Substitutions in a minibinder modelled against a 5-formyltetrahydrofolate cyclo-ligase

The binder covered a largely helical surface, edged by loops, on the 5-formyltetrahydrofolate cyclo-ligase of Eubacteriales Family XII. Incertae Sedis. All structures and binding outcomes described here came from computation, and none was measured.

Target sequence: MTKKALRSDIIKKRQSIDERVRVNAPAIILDKLLSMPEFTHANVISSFVSFRDELEMNAINTFIIAKHKTLLLPYIDSNPKKMVFYKVEDLSQLVKNDFGIFEPDPSIHKRFDPQEIECVLTPGVAFDMRGFRLGYGGGFYDKFFSEIKKTTPKIGVAYEMQFVETLPVEEYDQPITHLVTETGIRVFMSS

Starting binder, 65 residues: MKTPEQEFGEELEELKREDPEGAEAFRKQFEVAKRLAEEGNERSRRIAERLYKAILAVLARFRRA

Predicted starting complex, target first:
């Protein structure tokens, strides 16, 4: 199955997740994150803003802000085309881009160096048994992962149904270190 | 029986006394959910309900942690 076909299949199936799972998963996932030193000891955390039927992240992002930690959220710079992270203290200040994704405003938010990030909460369409992820097709997270410290935890955060046995992998794909879903925590071996 | 809004308001008032900046972060997200619910379409109402429940559940964890 191609990456494109697999994305479509999983996104379609995600639209039909049981409403009780969808409503309860953010708090359950937060409980699991709170059991992980990789999350609780981090003071500079990059996260993401949910798009369409992704796991609701605003409650977890609010928790990070309320704990007086540095929350970083992604902005897609158009020249050069790359993902950069900005500190956000107020989620109501996010601005919707041309793709319908809420992002920081570079005119008011402070940009952070990727080397300062201590924990990365990672989105994706799917994740496999080796810790590889299927993104939305832009390659932004793989490039971003090359800019952070190699030891920085990369925690996939998703519904359990987004976990698959095997994904197609390309040369520059970089695995995550952990996956947290509403059913559990997976730790991936460094290869 | 308390509404979700009444329950959330009570939790926030307790937090305000302990951590006013933390309470403000939660209050702002409650307002986002309220505005979504006021848009009057079914999709926005479902998103608002999900956000209300998630924020309330996370607030409970915040006060314990």
């Amino acid at each position: 199955m191609t990456k494109k076909a697999l994305r479509s299949d999983i996104i379609k199936k995600r639209q039909s997740i049981d409403e009780r799972v969808r409503v309860n998963a953010p708090a359950i996932i937060l409980d699991k994150l709170l059991s992980m030193p990789e999350f609780t000891h981090a003071n500079v955390i990059s996260s993401f803003v949910s798009f369409r039927d992704e796991l609701e992240m605003n409650a977890i992002n609010t928790f990070i802000i309320a704990k007086h930690k540095t929350l970083l959220l992604p902005y897609i710079d158009s020249n050069p085309k790359k993902m950069v992270f900005y500190k956000v203290e107020d989620l109501s200040q996010l601005v919707k881009n041309d793709f319908g994704i809420f992002e920081p405003d570079p005119s008011i938010h402070k940009r952070f160096d990727p080397q300062e990030i201590e924990c990365v909460l990672t989105p994706g369409v799917a994740f496999d048994m080796r810790g590889f992820r299927l993104g939305y097709g832009g390659g932004f997270y793989d490039k971003f992962f090359s800019e952070i410290k190699k030891t920085t935890p990369k925690i996939g955060v998703a519904y359990e149904m987004q976990f698959v046995e095997t994904l197609p992998v390309e040369e520059y794909d970089q695995p995550i270190t952990h996956l947290v879903t509403e059913t559990g925590i997976r730790v991936f071996m460094s290869s | 029986m308390k509404t979700p809004e009444q329950e959330f308001g009570e939790e926030l008032e307790e937090l305000k006394r302990e951590d006013p900046e933390g309470a403000e972060a939660f209050r702002k997200q409650f307002e986002v959910a309220k505005r979504l619910a006021e848009e009057g379409n079914e999709r926005s109402r479902r998103i608002a309900e999900r956000l209300y429940k998630a924020i309330l559940a996370v607030l409970a964890r915040f006060r314990r942690a």

In the starting model, the binder's second helix lay against target Thr62, Ala66, Asp90 and Leu91. Its third helix ran from target Glu19 and Val23, past Pro26 and Ala27, to Asp31 and Phe63. Every substitution below refers to the binder and was made on the best design so far, which remained in place unless a variant was carried forward.

Round 1. With p.Ala25Arg, p.Leu51Phe and p.Phe62Leu, the complex was predicted to form far less readily than with the starting design. Binder Ala25 had rested on target Ala66, Leu51 on target Glu56, and Phe62 on target Phe63, Ala66 and Lys67. The variant could not be placed reliably, so its contacts were unknown. Crowding by the larger side chains or loss of aromatic packing could have been responsible.

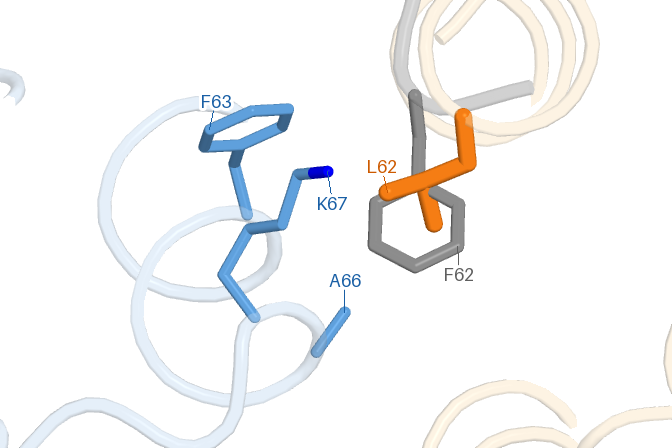
Close-up of p.Phe62Leu with target Phe63, Ala66 and Lys67, showing the old side chain in gray, the new one in orange and target residues in blue. Here and below, any dashes link polar atoms that lie close in one sampled model; the description keeps to bonds found in a majority of the models.

Round 2. Carrying p.Phe26Glu, p.Ile55Phe and p.Ala57Val, the binder was predicted to fall far short of the starting design. No dependable binding position emerged. Binder Phe26 had covered target Thr62 and Ala66, while Ile55 and Ala57 had only grazed target Ala59 and Ala27, respectively. Burying a carboxylate in place of the ring would probably be costly, although that change was not isolated.

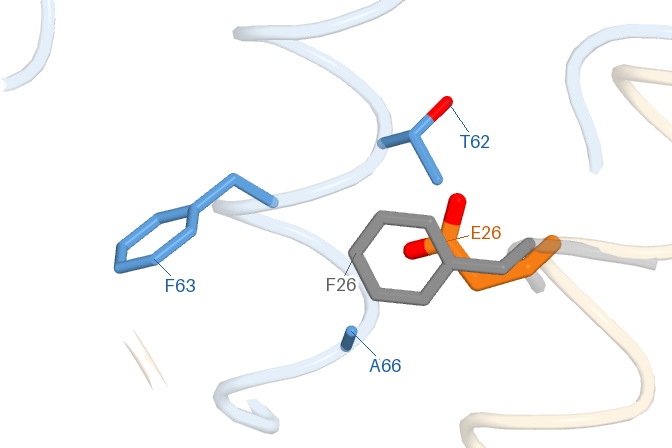
p.Phe26Glu near target Thr62, Phe63 and Ala66, with the variant overlaid on the earlier pose.

Round 3. The variant with p.Phe26His, p.Lys53His and p.Ala54Ser was predicted to bind much less tightly than the starting design. Its placement was again uncertain. Besides the contacts of binder Phe26, the changes involved Lys53 on target Val23 and Ala54 on target Pro26. Histidine and serine may have been too polar for these mostly nonpolar surfaces.

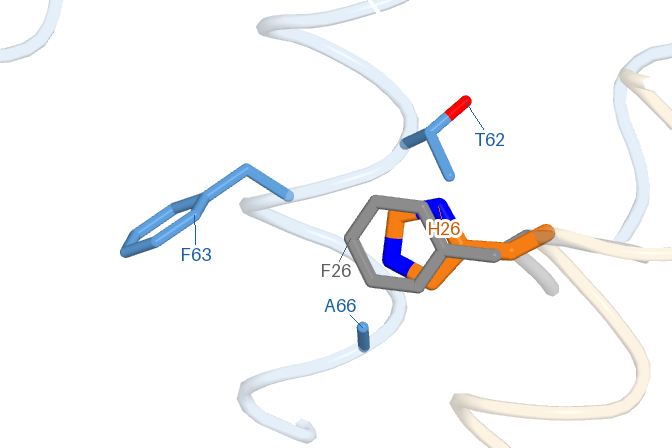
p.Phe26His near target Thr62, Phe63 and Ala66, with the variant superimposed on the earlier pose.

Round 4. After p.Ala25His, the modelled hold on the target was firmer than that of the starting design, and the variant was carried forward. The binder's alanine had touched target Ala66, whereas the histidine lay against target Ile65. Its longer reach and flat ring probably let it cover nonpolar surface inaccessible to a methyl group.

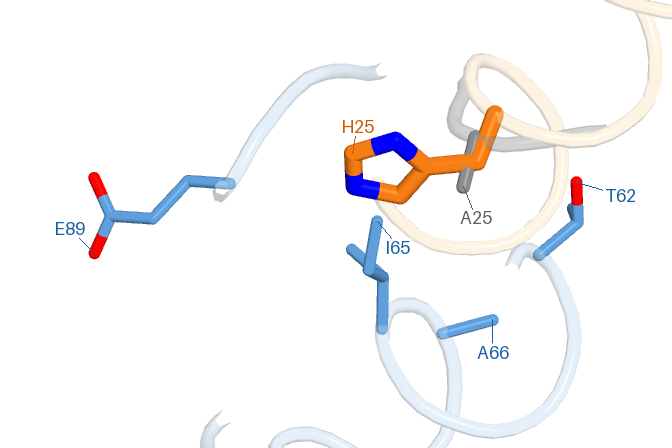
p.Ala25His with target Thr62, Ile65, Ala66 and Glu89.

Round 5. Following p.Gly22Ala, p.Lys53Arg and p.Ala57Met, predicted affinity rose above that of the best design so far, and all three were kept. Binder Ala22 settled onto target Ala66, which glycine had only brushed. Binder Met57 spanned target Val23 and Ala27, and Arg53 retained the contact with target Val23. The binder's terminal Ala65 also gained packing on target Phe63 and a backbone hydrogen bond to target Lys67. Fuller nonpolar coverage was a plausible cause, but no one substitution could be credited.

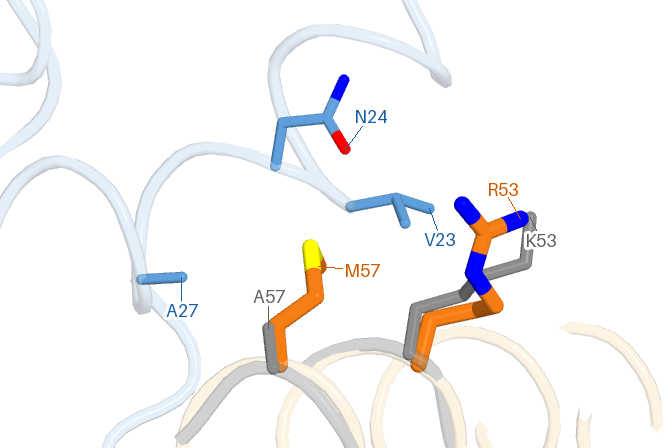
p.Ala57Met and p.Lys53Arg with target Val23, Asn24 and Ala27.

Round 6. Together, p.Arg53Lys, p.Ile55Val and p.Met57Gln were predicted to be roughly neutral for binding, and the round 5 design was retained. Binder Lys53 and Val55 still met target Val23 and Ala59, respectively. Binder Gln57 stayed on target Ala27 and exchanged packing on Val23 for a hydrogen bond to target Asn24. Binder Leu51 gained packing on target Glu56, while hydrogen bonds to target Asn58, Ala27 and Lys67 disappeared. The gains and losses may have cancelled.

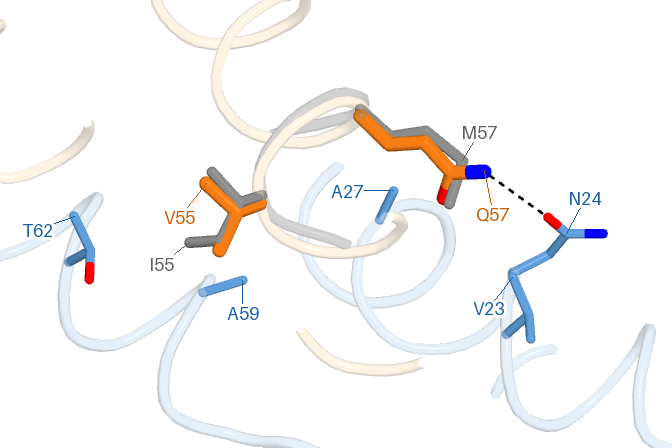
p.Met57Gln and p.Ile55Val with target Val23, Asn24, Ala27, Ala59 and Thr62.

Round 7. When the binder received p.Leu51Lys, p.Phe62Tyr and p.Ala65Phe, the complex was expected to form less readily than with the best design so far. Binder Lys51 turned a marginal contact with target Glu56 into a salt bridge. Binder Tyr62 kept the ring's packing and added a hydrogen bond to the backbone of target Ala66, and binder Phe65 extended to target Leu34 and Thr40. These added contacts did not explain the decline.

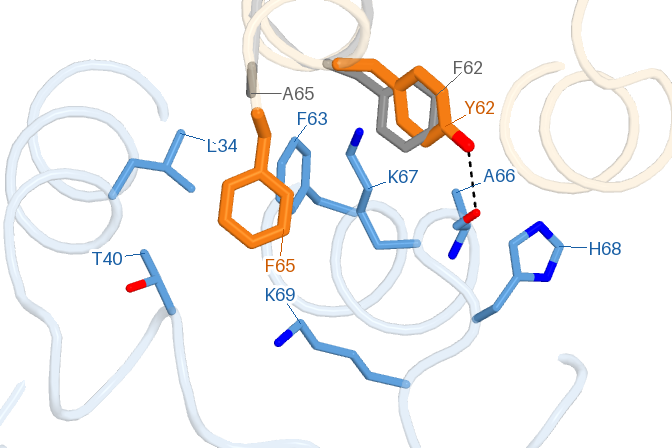
p.Phe62Tyr and p.Ala65Phe with target Leu34, Thr40, Phe63, Ala66 and Lys67.

Round 8. With p.Gln29Phe, p.Arg46Lys and p.Ala54Gly in place, the modelled binder performed far below the best design so far. Binder Phe29 lay on target Asn58 and Ala59, but lacked the glutamine's hydrogen bond to Asn58 and its packing on target Thr62. Binder Gly54 lost contact with target Pro26, while position 46 remained barely within reach of target Glu19. The missing hydrogen bond and methyl group could both have mattered, as could glycine's tendency to destabilize helices.

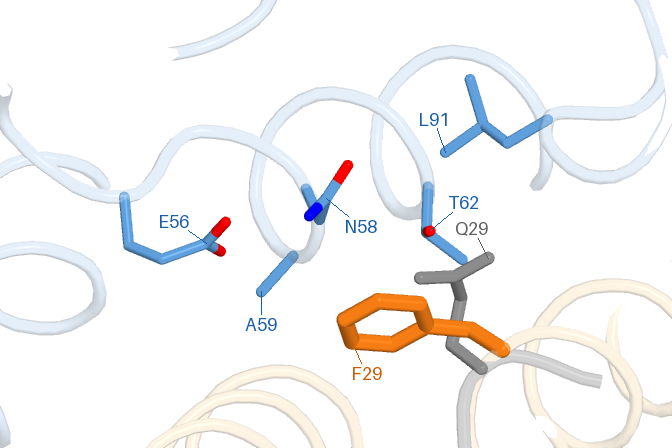
p.Gln29Phe with target Glu56, Asn58, Ala59, Thr62 and Leu91.

Round 9. The p.Ile47Arg variant was predicted to bind about as tightly as the best design so far and was not adopted. Neither side chain touched the target consistently, which probably explained the tolerance. Elsewhere, binder Leu51 gained packing on target Asn58, and binder Ala65 released target Phe63 and Lys67.

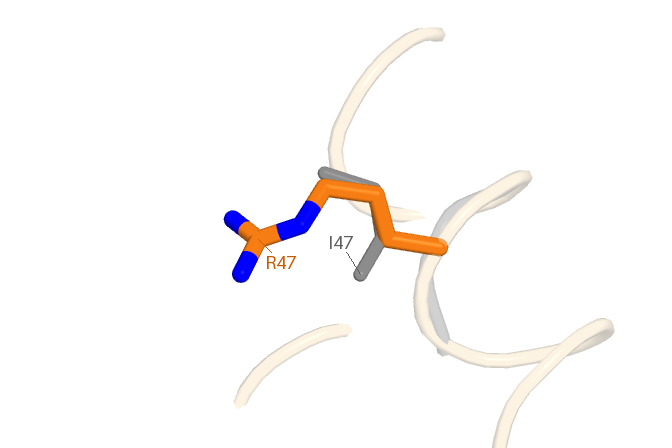
p.Ile47Arg, with no target residue near enough to be drawn.

Round 10. After p.Asp19Gly, p.Met57Phe and p.Arg61Glu, the predicted hold was far looser than that of the best design so far. The variant had no credible docked position. Binder Asp19 had hydrogen-bonded to target His68, Met57 had covered target Val23 and Ala27, and Arg61 had formed a salt bridge with target Asp31. Glutamate might have repelled that aspartate, although the lost hydrogen bond or the rigid phenyl ring could also have contributed.

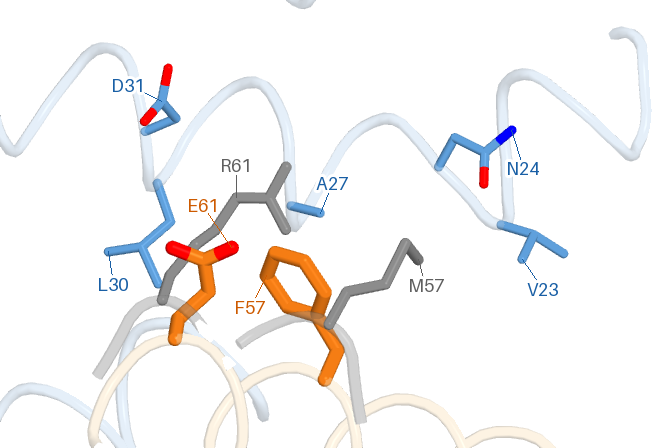
p.Arg61Glu and p.Met57Phe with target Val23, Asn24, Ala27, Leu30 and Asp31.

Round 11. Following p.His25Ile, computed affinity dropped below that of the best design so far. The isoleucine kept the contact with target Ile65 and added target Ala66, but binder Ile55 left target Ala59 and the terminal alanine lost its contacts. A branched side chain may have seated the helices less well than the flat imidazole. Greater hydrophobicity alone did not help here.

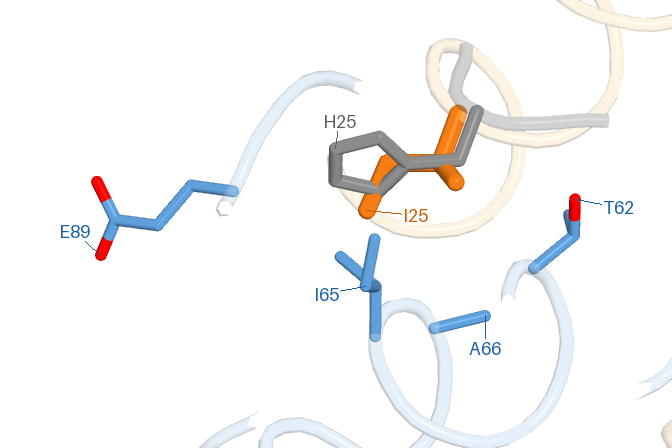
p.His25Ile with target Thr62, Ile65, Ala66 and Glu89.

Round 12. The combination of p.Asp19Glu, p.Ala22Gly and p.Ala65Arg was a predicted loss for binding relative to the best design so far. The longer acid at binder position 19 no longer hydrogen-bonded to target His68. Binder Gly22 and Phe26 both ceased to pack on target Ala66, and binder Arg65 only skimmed target Lys67. Thinner coverage around target Ala66 and His68 was a likely contributor.

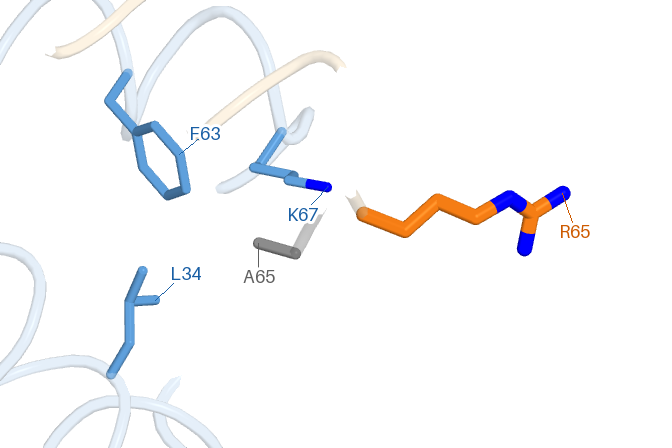
p.Ala65Arg with target Leu34, Phe63 and Lys67.

Round 13. With p.Ala22Pro, p.Arg61Lys and p.Ala65Gly, the complex was predicted to form less readily than with the best design so far. Binder Lys61 preserved the salt bridge to target Asp31 but not the hydrogen bond to the backbone of target Ala27, and binder Gly65 left target Phe63. Binder Pro22 still touched target Ala66, yet the bond between binder Asp19 and target His68 was lost. Proline may have disturbed the nearby backbone.

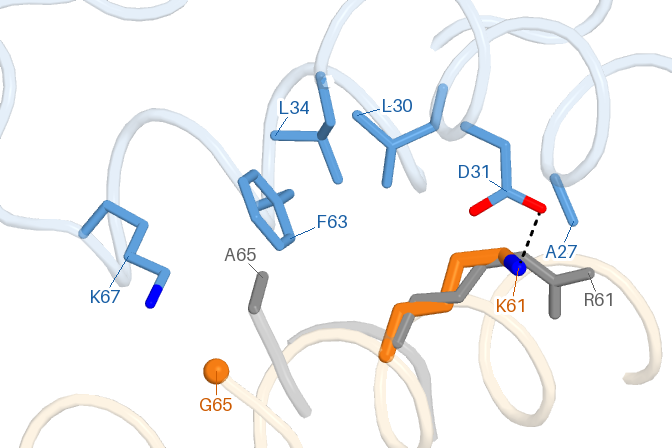
p.Arg61Lys and p.Ala65Gly with target Ala27, Asp31, Phe63 and Lys67.

Round 14. Bearing p.Asn41Ser, the modelled binder roughly matched the best design so far and did not replace it. This loop position had no stable target contact before or after. As in round 9, binder Ala65 lost its contacts without an evident penalty, suggesting that they contributed little.

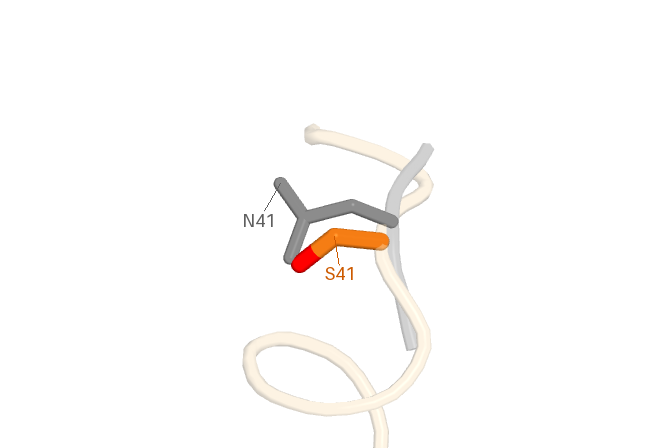
p.Asn41Ser, with no target residue within drawing range.

Round 15. The variant with p.Glu21Arg, p.Ala22Gly and p.Lys28Arg was expected to bind less tightly than the best design so far. Binder Arg21 made closer contact with target His68, and binder Arg28 added packing to the existing salt bridge with target Asp90. Binder Gly22, however, again withdrew from target Ala66. The parallel with round 12 suggested a role for the alanine's methyl group, without isolating it.

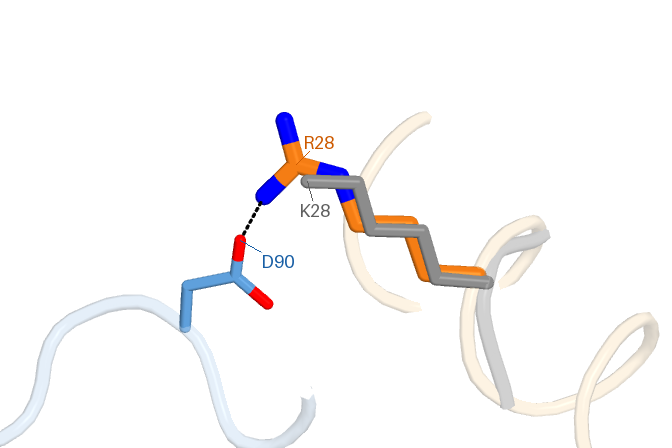
p.Lys28Arg with target Asp90.

Round 16. After p.His25Met, p.Arg61His and p.Phe62Tyr, the computed hold was much looser than that of the best design so far. No trustworthy arrangement of the complex was obtained. The changes affected the binder's ring on target Ile65, its salt bridge to target Asp31 and its packing around target Phe63. Binder Tyr62 had been accommodated in round 7, so it was unlikely to be the sole cause.

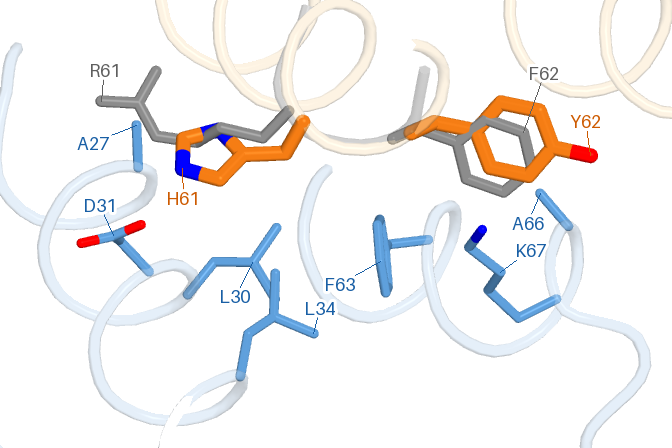
p.Arg61His and p.Phe62Tyr with target Ala27, Asp31, Phe63, Ala66 and Lys67.

Round 17. Following p.Glu21Ile, p.Phe26Asn and p.Ala65Gly, predicted affinity fell far below that of the best design so far. The binding position was unresolved. Binder Glu21 had scarcely reached target His68, and Gly65 had allowed a defined complex in round 13. Suspicion therefore fell on the loss of binder Phe26 from target Thr62 and Ala66, in line with rounds 2 and 3.

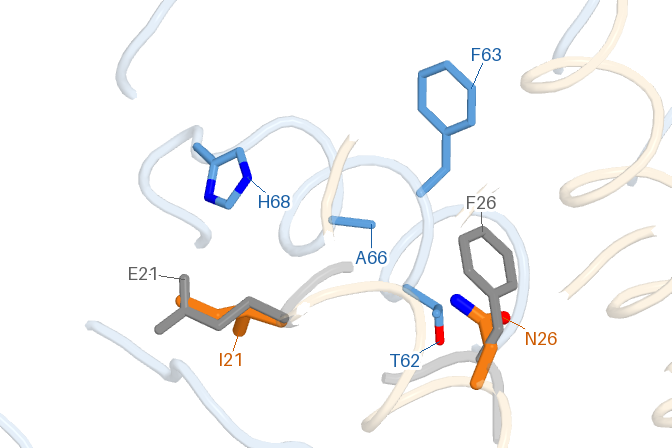
p.Phe26Asn and p.Glu21Ile near target Thr62, Phe63, Ala66 and His68, with the variant overlaid on the earlier pose.

Round 18. Together, p.Glu49Val, p.Arg50Ala and p.Arg61Gln were a predicted gain over the best design so far and were carried forward. The binder shifted on the target. Binder Val49 met target Val23, where glutamate had made no lasting contact. Binder Ala50 rested on target Pro26, giving up the arginine's salt bridge to target Glu19 and its proximity to the like-charged target Arg22. Binder Gln61 hydrogen-bonded to target Lys67 instead of engaging Ala27 and Asp31. Binder Arg43 gained a salt bridge to target Glu56, while Arg53, Ala54 and Ile55 left their former partners. Smaller nonpolar side chains may have permitted a better fit of the third helix, but individual effects were not separable.

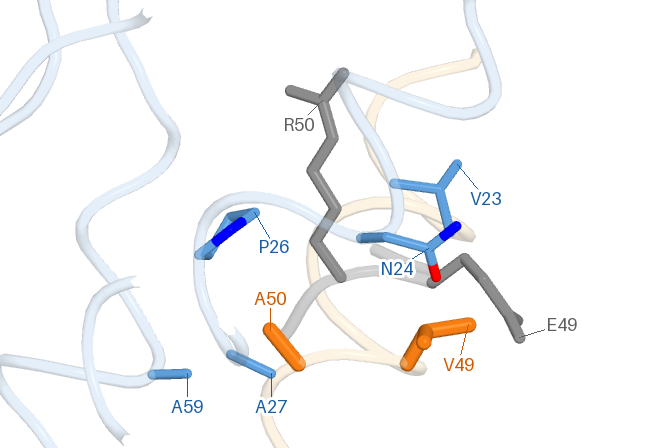
p.Arg50Ala and p.Glu49Val with target Val23, Asn24, Pro26, Ala27 and Ala59, with the old binder overlaid on the new pose.

The round 18 design was the best overall. It combined the substitutions of rounds 4, 5 and 18, had a confidently modelled interface and was predicted to bind far better than the starting design.

Final binder: MKTPEQEFGEELEELKREDPEAAEHFRKQFEVAKRLAEEGNERSRRIAVALYRAILMVLAQFRRA

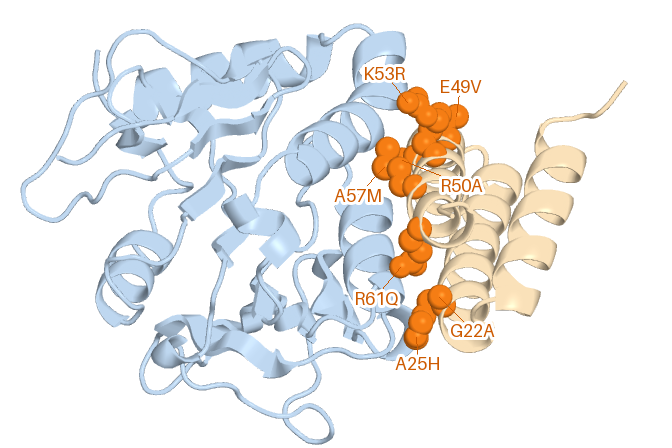
The whole final complex, with the target in pale blue, the binder in pale orange and side chains that differ from the start as orange spheres.

The predictions favored close coverage of target Thr62, Ile65 and Ala66 by a small alanine at binder position 22, a flat histidine at 25 and a hydrophobic phenylalanine at 26. Around these, binder Asp19 and Gln29 supplied hydrogen bonds to target His68 and Asn58, and Lys28 paired with target Asp90.

On the third helix, the favored design placed compact Val49 and Ala50 on target Val23 and Pro26. Binder Leu51 covered target Ala59 and Thr62, flexible Met57 lay across target Ala27, Leu30, Asp31 and Leu34, and Val58 met target Phe63. Binder Arg43 and Arg46 paired with target Glu56 and Glu19, and neutral Gln61 bonded to target Lys67, so the salt bridge to target Asp31 was dispensable in this pose.

The predictions disfavored isoleucine at binder position 25 and, on evidence from combined substitutions only, polar replacements for Phe26, glycine or proline at 22, and an aromatic ring in place of Gln29. Added contacts alone did not ensure stronger predicted binding.